# Editing a minibinder against NreC

A helical tyrosine, ringed by several binder side chains, marks the site on the bacterial oxygen regulatory protein NreC where this two-helix minibinder is modelled. All structures and effects described here are predictions, and none rests on a binding measurement.

Target sequence: MSSKSTTILIADDHAVVRRGFSMILAAQWDMQVLAEVSNGREAVDKAEELQPDVVVMDVTMPELNGIEATRRLLKVSPKSRVLALSMHKDSVYVREILRAGAKGYLLKDSSETEFLKAVRAVSVGQGYLSPEVADAVLDDYRKHVTNPIDLLSTREREVLQMIAESKTNKDIANALNLSVYTVEAHRGRIMEKLNMHSIGELVRFAVRNGLID

Starting binder: MKKSARQRRAERLLAKLKKLAKEYKKLFKKEQRLLKAGKDTSKVSSEQWKVGRKFWKYFDALNEVLA

Predicted structure:
Amino acid sequence: MSSKSTTILIADDHAVVRRGFSMILAAQWDMQVLAEVSNGREAVDKAEELQPDVVVMDVTMPELNGIEATRRLLKVSPKSRVLALSMHKDSVYVREILRAGAKGYLLKDSSETEFLKAVRAVSVGQGYLSPEVADAVLDDYRKHVTNPIDLLSTREREVLQMIAESKTNKDIANALNLSVYTVEAHRGRIMEKLNMHSIGELVRFAVRNGLID
Amino acid sequence: MKKSARQRRAERLLAKLKKLAKEYKKLFKKEQRLLKAGKDTSKVSSEQWKVGRKFWKYFDALNEVLA
Repeated sequence: MSSKSTTILIADDHAVVRRGFSMILAAQWDMQVLAEVSNGREAVDKAEELQPDVVVMDVTMPELNGIEATRRLLKVSPKSRVLALSMHKDSVYVREILRAGAKGYLLKDSSETEFLKAVRAVSVGQGYLSPEVADAVLDDYRKHVTNPIDLLSTREREVLQMIAESKTNKDIANALNLSVYTVEAHRGRIMEKLNMHSIGELVRFAVRNGLID
Repeated sequence: MKKSARQRRAERLLAKLKKLAKEYKKLFKKEQRLLKAGKDTSKVSSEQWKVGRKFWKYFDALNEVLA
């Protein structure tokens, strides 16, 4: 069997953990660690330079940085596959990093055997999720798919539509024959149910769901 | 409000993914038991690989539907 070494870039700002993963990978006859970097910007720069097959990326840094680093890396090295490492199994965060293009998500406390299995799966384009992460992610996807608009009552959908049409609380109250107090309560429940916290998010949601054009 | 074709397709993919995730989890636990016992894992690992391949095929399709 002809073997071609899988080339790997490791990005983790925790030096001991990074070195441990590097040693595990370097011991494999079919893998080659091309570089180790300690932040997302270096990861993007090195991936552009080295075009690795797999990038093992620690995404425990601030949420926005890990997601953006993944997007940028895949633009400059589109053949690379990102395996995200994290101490978190927050299903919303995991969903967002996967939507940014990561092909796997592994908990940092996983065994050496699971880590190697994840790297091998990702290297051939298959992807990998730890079993615990997979359950949480699919539950989150189910809520997102089946519930965004369906979580809202008929009245809440009416209120959301009017918010997206730039109507004031007073306008909405008048149109629906409610108190302004009741409209405020509906806005709060909408934001809570959709896990949204700005008017911009609500408007984008309403457009995406066909409530307004 | 009626469910869209897009929503119905996503729900069908999710149902398939849930079944595969459950199967994968069973195989993972079995593999861990075999490893602890010092027993051969090659058959379980091969089956796990097949299930994983199906899972990611449907997972990619789900992400495409939701994009």

Residues numbered up to 67 are the binder's here, and all higher numbers are the target's. Each trial edits the incumbent, the best design so far.

## 1. R6I

Arg6, early in helix 1, has no lasting target contact. Isoleucine is predicted to improve binding, and R6I is kept. Ile6 lies against target Glu192 and Lys193, while binder Ser4 and Val65 gain hydrogen bonds to Lys193 and Arg189, respectively. Isoleucine probably suits the aliphatic stems of its charged neighbours.

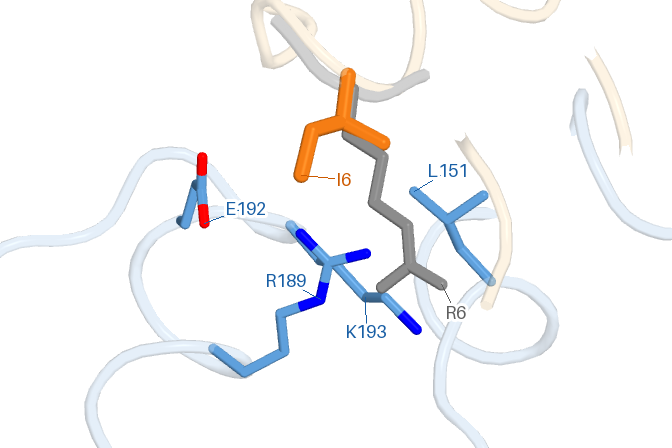
R6I near target Glu192 and Lys193, with the old binder overlaid on the new pose (old side chain gray, new orange, target blue). The close-ups each come from a single predicted structure, whose polar contacts are dashed; the description keeps to bonds found in a majority of the models.

## 2. G52M

Gly52 in helix 2 grazes target Gln126. The edit is predicted to be harmless but brings no gain, so the incumbent stays. Met52 only skims Gly127 and Leu129. Binder Tyr24 gains a hydrogen bond while Trp49 loses Val124, changes that may cancel.

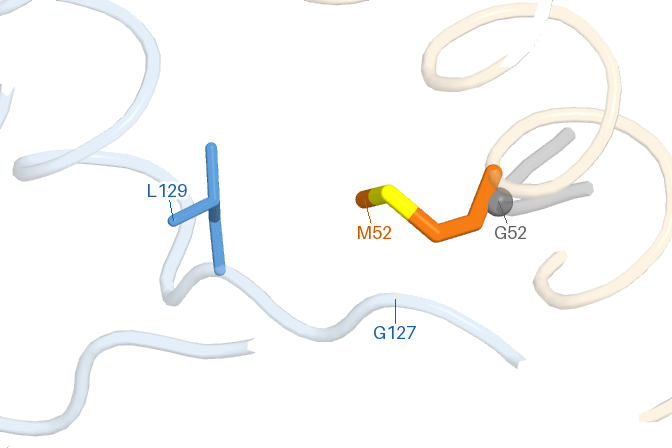
G52M beside target Gly127 and Leu129.

## 3. S4D+S45K+L66D

Loop residue Ser4 hydrogen-bonds to the Lys193 backbone, Ser45 brushes Lys117, and Leu66 covers Tyr141 and Val145. The set is predicted to be very harmful. No reliable pose emerges to explain this, although a carboxylate at Leu66's nonpolar contact is a plausible cost.

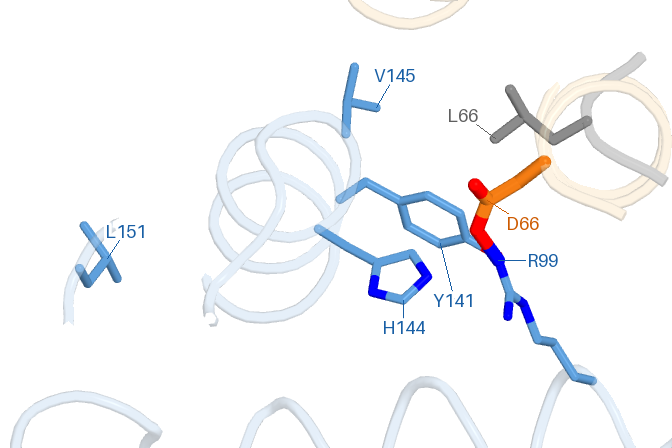
L66D with target Tyr141, His144 and Val145.

## 4. L62A

Leu62, late in helix 2, rests against target Tyr141. Shortening it is predicted to impair binding. Ala62 holds no persistent contact, suggesting that the tyrosine ring needs a longer nonpolar partner.

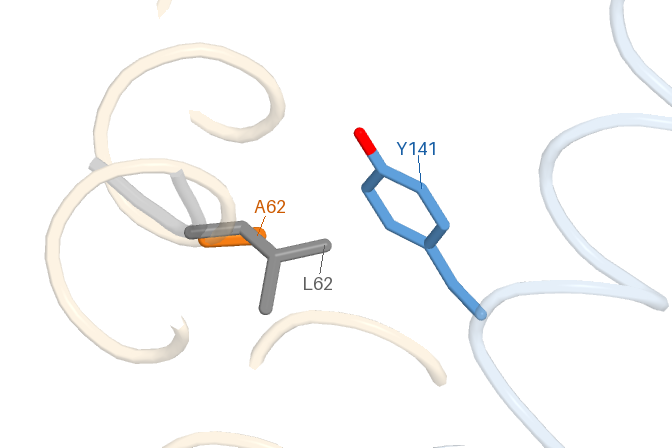
L62A beside target Tyr141.

## 5. I6K+E31Q+F59A

Ile6 meets Glu192 and Lys193, Glu31 forms a salt bridge with Lys117, and Phe59 sits among Leu98, Val137 and Tyr141. Together the edits are predicted to impair binding severely. The variant cannot be placed with confidence; removing two hydrophobic side chains and a charge pair could all contribute.

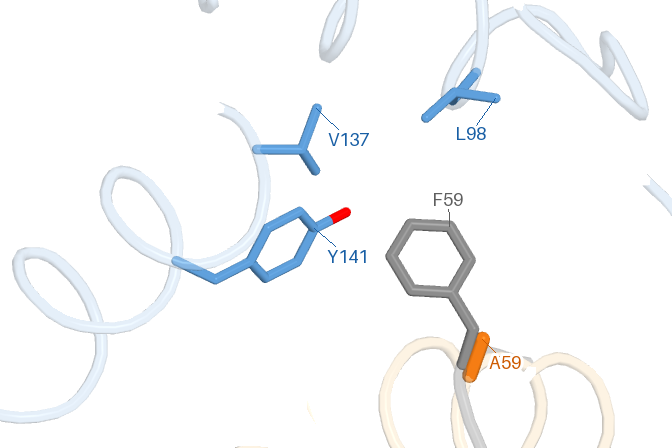
F59A, overlaid on the earlier pose, with target Leu98, Val137 and Tyr141.

## 6. L14M+L62A

Leu14 in helix 1 contacts Tyr141 and Arg142, and Leu62 also borders Tyr141. This pair is predicted to be very harmful. Both replacements still reach Tyr141, but binder Phe59 and Asn63 lose it. The penalty exceeds that of L62A alone, so methionine may further unsettle this cluster.

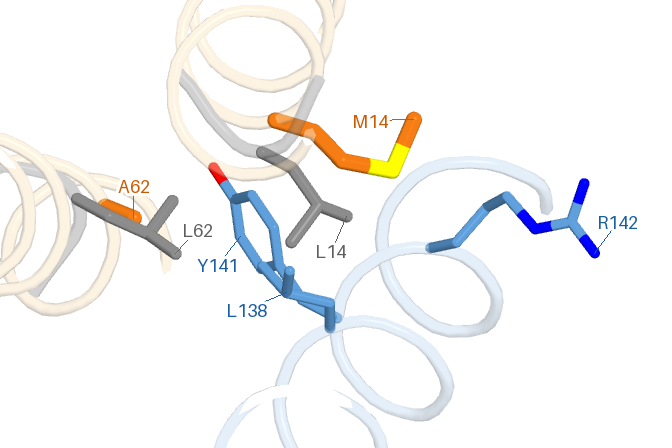
L14M+L62A near target Leu138, Tyr141 and Arg142.

## 7. A10I+V65E+A67E

Ala10 touches Val145, while the backbones of Val65 and Ala67 hydrogen-bond to Arg189. The combination is predicted to be harmful. Ile10 retains Val145, but both hydrogen bonds disappear and binder Leu66 loses Val145. The glutamates form no salt bridges with nearby Arg189 or Lys193, and may instead displace the binder's tail.

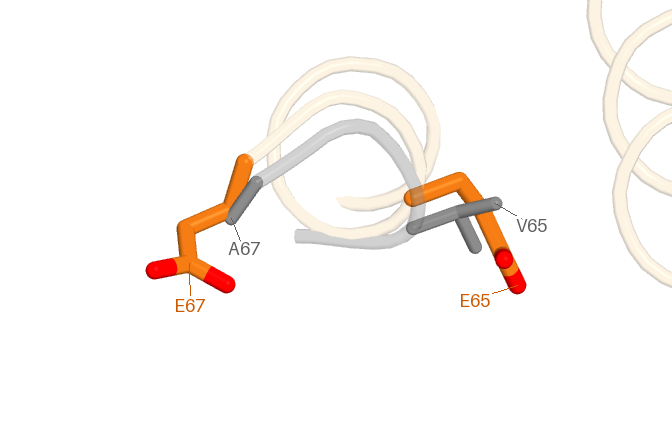
V65E+A67E, with no target residue near enough to draw.

## 8. L17Q+Q48V+N63G

Leu17 lies against Leu138, Gln48 hydrogen-bonds to Lys117, and Asn63 to Tyr141. These edits are predicted to impair binding greatly. Val48 and Gly63 lose their contacts, and Gln17 sets a polar amide beside Leu138. Those changes probably outweigh new contacts by binder Tyr24 and Phe55, though their shares are unknown.

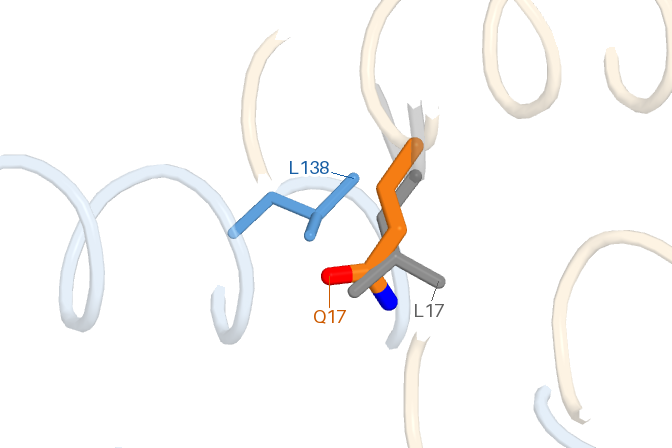
L17Q beside target Leu138.

## 9. F59L

Phe59 in helix 2 spans Leu98, Val137 and Tyr141. Leucine is predicted to be harmful. It retains only Tyr141, and although binder Trp56 picks up Leu98, the broader aromatic ring apparently fills this hydrophobic patch better.

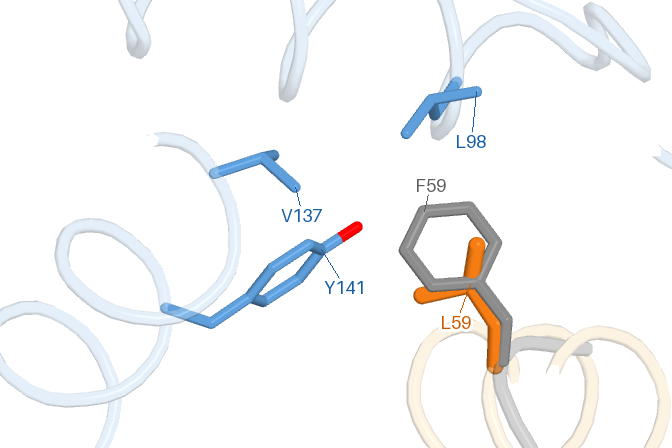
F59L among target Leu98, Val137 and Tyr141.

## 10. W49A+W56F+N63I

Trp49 covers Arg120, Ala121, Val124 and Gln126. Trp56 lines Lys103 and the Gln126–Leu129 loop, hydrogen-bonding to the Gly127 backbone, and Asn63 bonds to Tyr141. The trio is predicted to impair binding. Ala49 keeps almost no contact, Phe56 stays on the loop without the hydrogen bond, and Ile63 meets Arg99. Losing Trp49's broad surface is a likely cost, but is not isolated.

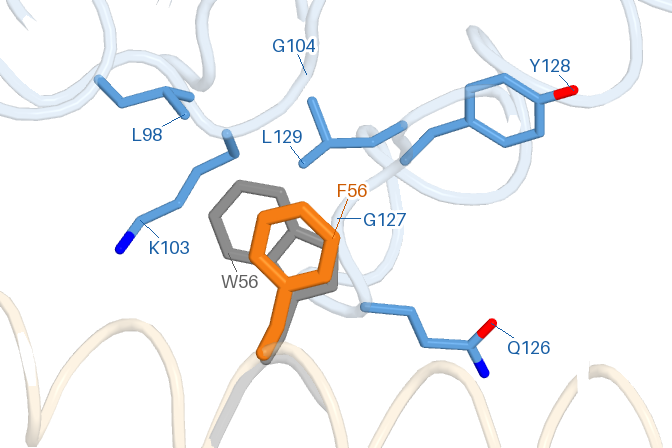
W56F near target Lys103 and the Gln126–Leu129 loop.

## 11. K18Y+N63I

Lys18 in helix 1 sits close to the similarly charged Arg142, and Asn63 hydrogen-bonds to Tyr141. The pair is predicted to be helpful, and both edits enter the incumbent. Tyr18 lies against Leu138 and Arg142 and hydrogen-bonds to Asp139, Arg142 and the target backbone, whereas Ile63 only grazes Tyr141. Trading repulsion for these contacts plausibly explains the gain, although neither edit is tested alone.

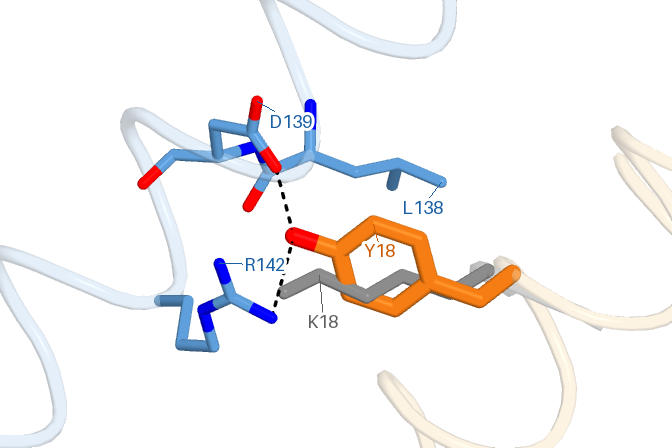
K18Y with target Leu138, Asp139 and Arg142.

## 12. Q7R

Gln7 in helix 1 hydrogen-bonds to the backbones of Val145 and Thr146. Arginine is predicted to impair binding. It still touches Val145 but makes neither bond, and binder Met1 and Ser4 lose Met196 and Lys193, respectively. The shorter, neutral amide seems to help seat the N-terminus.

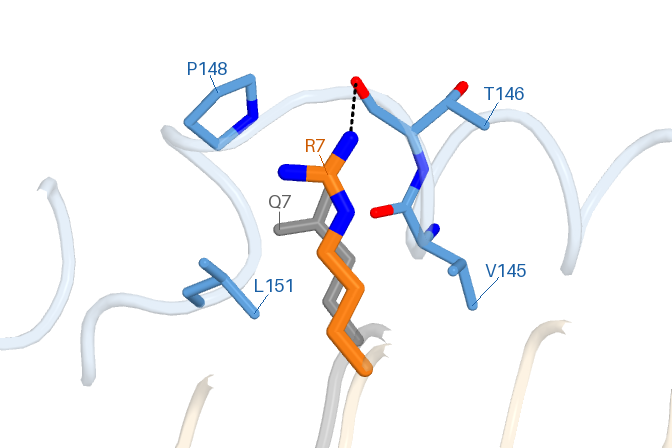
Q7R near target Val145, Thr146, Pro148 and Leu151.

## 13. G52F+E64I

Gly52 and Glu64 make only glancing contact with Gln126 and Arg189, respectively. Their replacement is predicted to be harmful. Phe52 covers Gly127 to Leu129, but binder Trp56 loses Tyr128 and its Gly127 hydrogen bond, and Asp60 loses a salt bridge to Lys103. Ile64 remains peripheral, so crowding between two large rings is a possible cause.

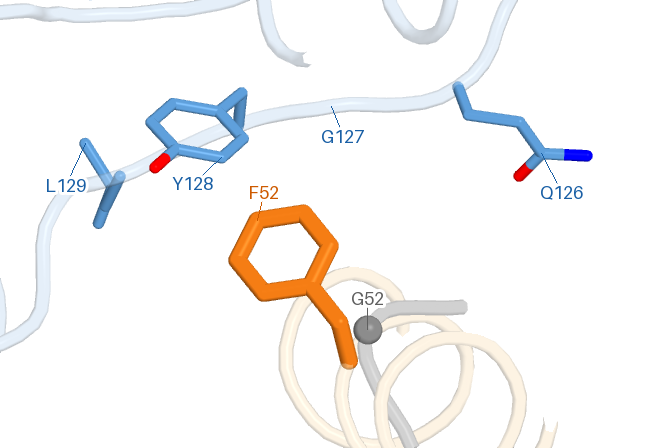
G52F along the target's Gln126–Leu129 loop.

## 14. A5P+Y24H+W56F

Ala5 has no stable partner, Tyr24 rests on Pro131, and Trp56 contacts Lys103 and the Gly127 loop. The set is predicted to be harmless, without improvement, and is not kept. Pro5 brushes Asn195, and His24 adds a hydrogen bond to the Leu129 backbone. This may offset Phe56's loss of Lys103 and the Gly127 bond, along with the broken Asp60 salt bridge.

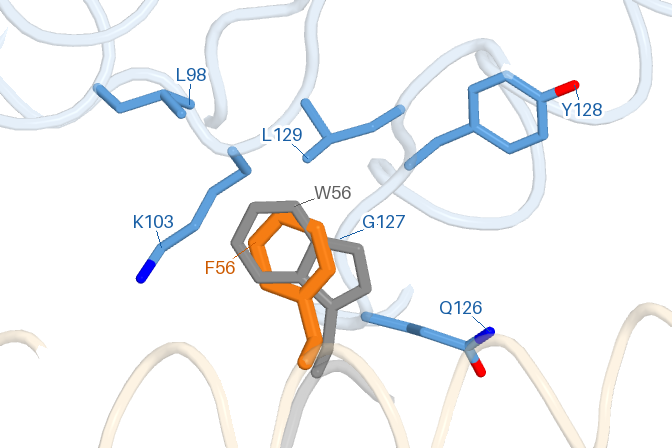
W56F beside target Lys103, Gly127, Tyr128 and Leu129.

## 15. L62R

Leu62 flanks target Tyr141. Arginine here is predicted to impair binding. Arg62 leaves the tyrosine to hydrogen-bond with His144. Binder Lys2 and Leu14 gain contacts, but Gln7 loses both bonds to the target backbone and Ala10 loses Val145. As with alanine, giving up leucine's nonpolar cover appears costly.

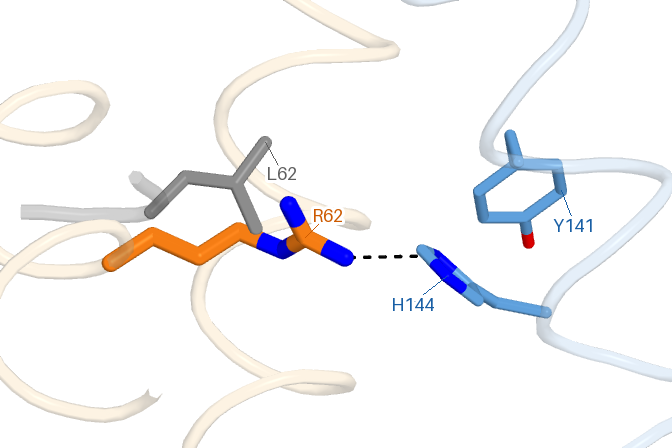
L62R with target Tyr141 and His144.

## 16. Y24H

Tyr24 in helix 1 leans on Pro131. Histidine alone is predicted to leave binding about unchanged, and the incumbent stands. His24 keeps that contact, suggesting that either ring serves, although the Gln7–Thr146 bond and Asp60 salt bridge lapse.

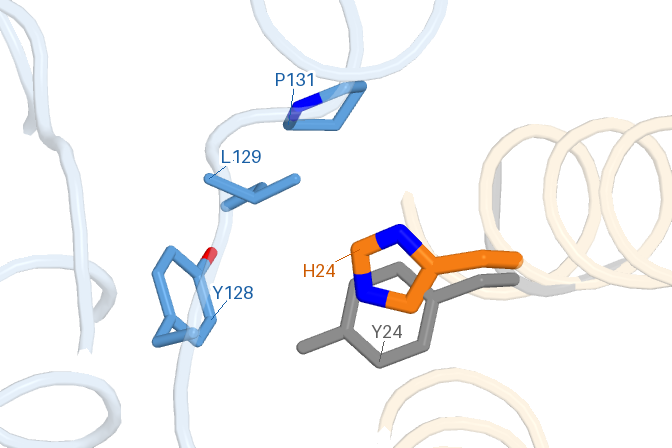
Y24H near target Tyr128, Leu129 and Pro131.

## 17. Y24H+G52M+W56F

Tyr24 touches Pro131, Gly52 skims Gln126, and Trp56 spans Lys103 and Gly127 to Leu129. The combination is predicted to improve binding, and all three edits are kept. His24, Met52 and Phe56 all contact Tyr128, and His24 bonds to the Leu129 backbone. Binder Leu35 gains Thr113 and Phe55 gains Ala134, while the Gly127 bond and Asp60 salt bridge are lost.

Each edit has appeared in a neutral trial, so the benefit seems cooperative. The smaller ring at 56 may leave room for flexible methionine to settle against the loop.

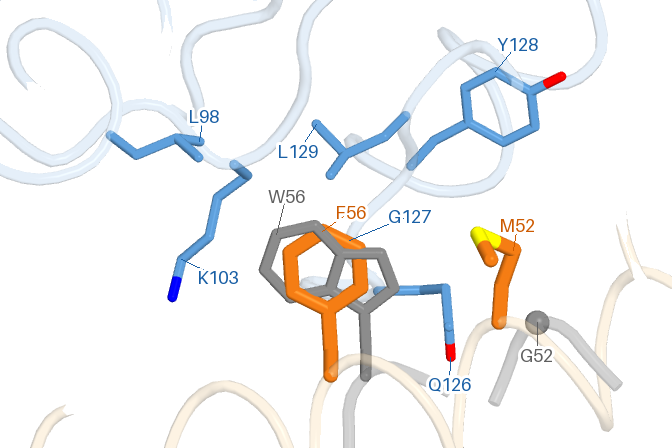
G52M+W56F beside target Lys103 and the Gln126–Leu129 loop.

## The resulting design and what NreC favors

The best design comes from trial 17 and carries R6I+K18Y+Y24H+G52M+W56F+N63I. Together these edits are predicted to improve binding greatly over the start, with a confidently modelled interface.

Final binder: MKKSAIQRRAERLLAKLYKLAKEHKKLFKKEQRLLKAGKDTSKVSSEQWKVMRKFFKYFDALIEVLA

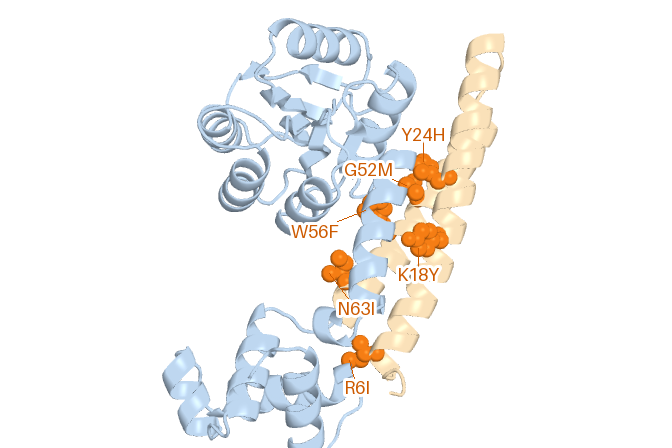
The final complex, with the target pale blue, the binder pale orange and side chains changed from the start as orange spheres.

The predictions favor a hydrophobic cluster around target Tyr141, built from binder Leu14, Phe59, Leu62 and Leu66. Single edits support the aromatic ring at 59 and leucine at 62 most directly. Near the N-terminus, they favor nonpolar Ile6 and the amide of Gln7. Combined edits point to a hydrogen-bonding aromatic at 18 facing Asp139 and Arg142, a large ring at 49, and His24, Met52 and Phe56 as a set around Tyr128.

The predictions disfavor shrinking 59 or 62 and placing arginine at 6, 7 or 62. Less directly, they argue against acidic residues at 65–67, a positive charge facing Arg142, and phenylalanine at 52 beside Trp56.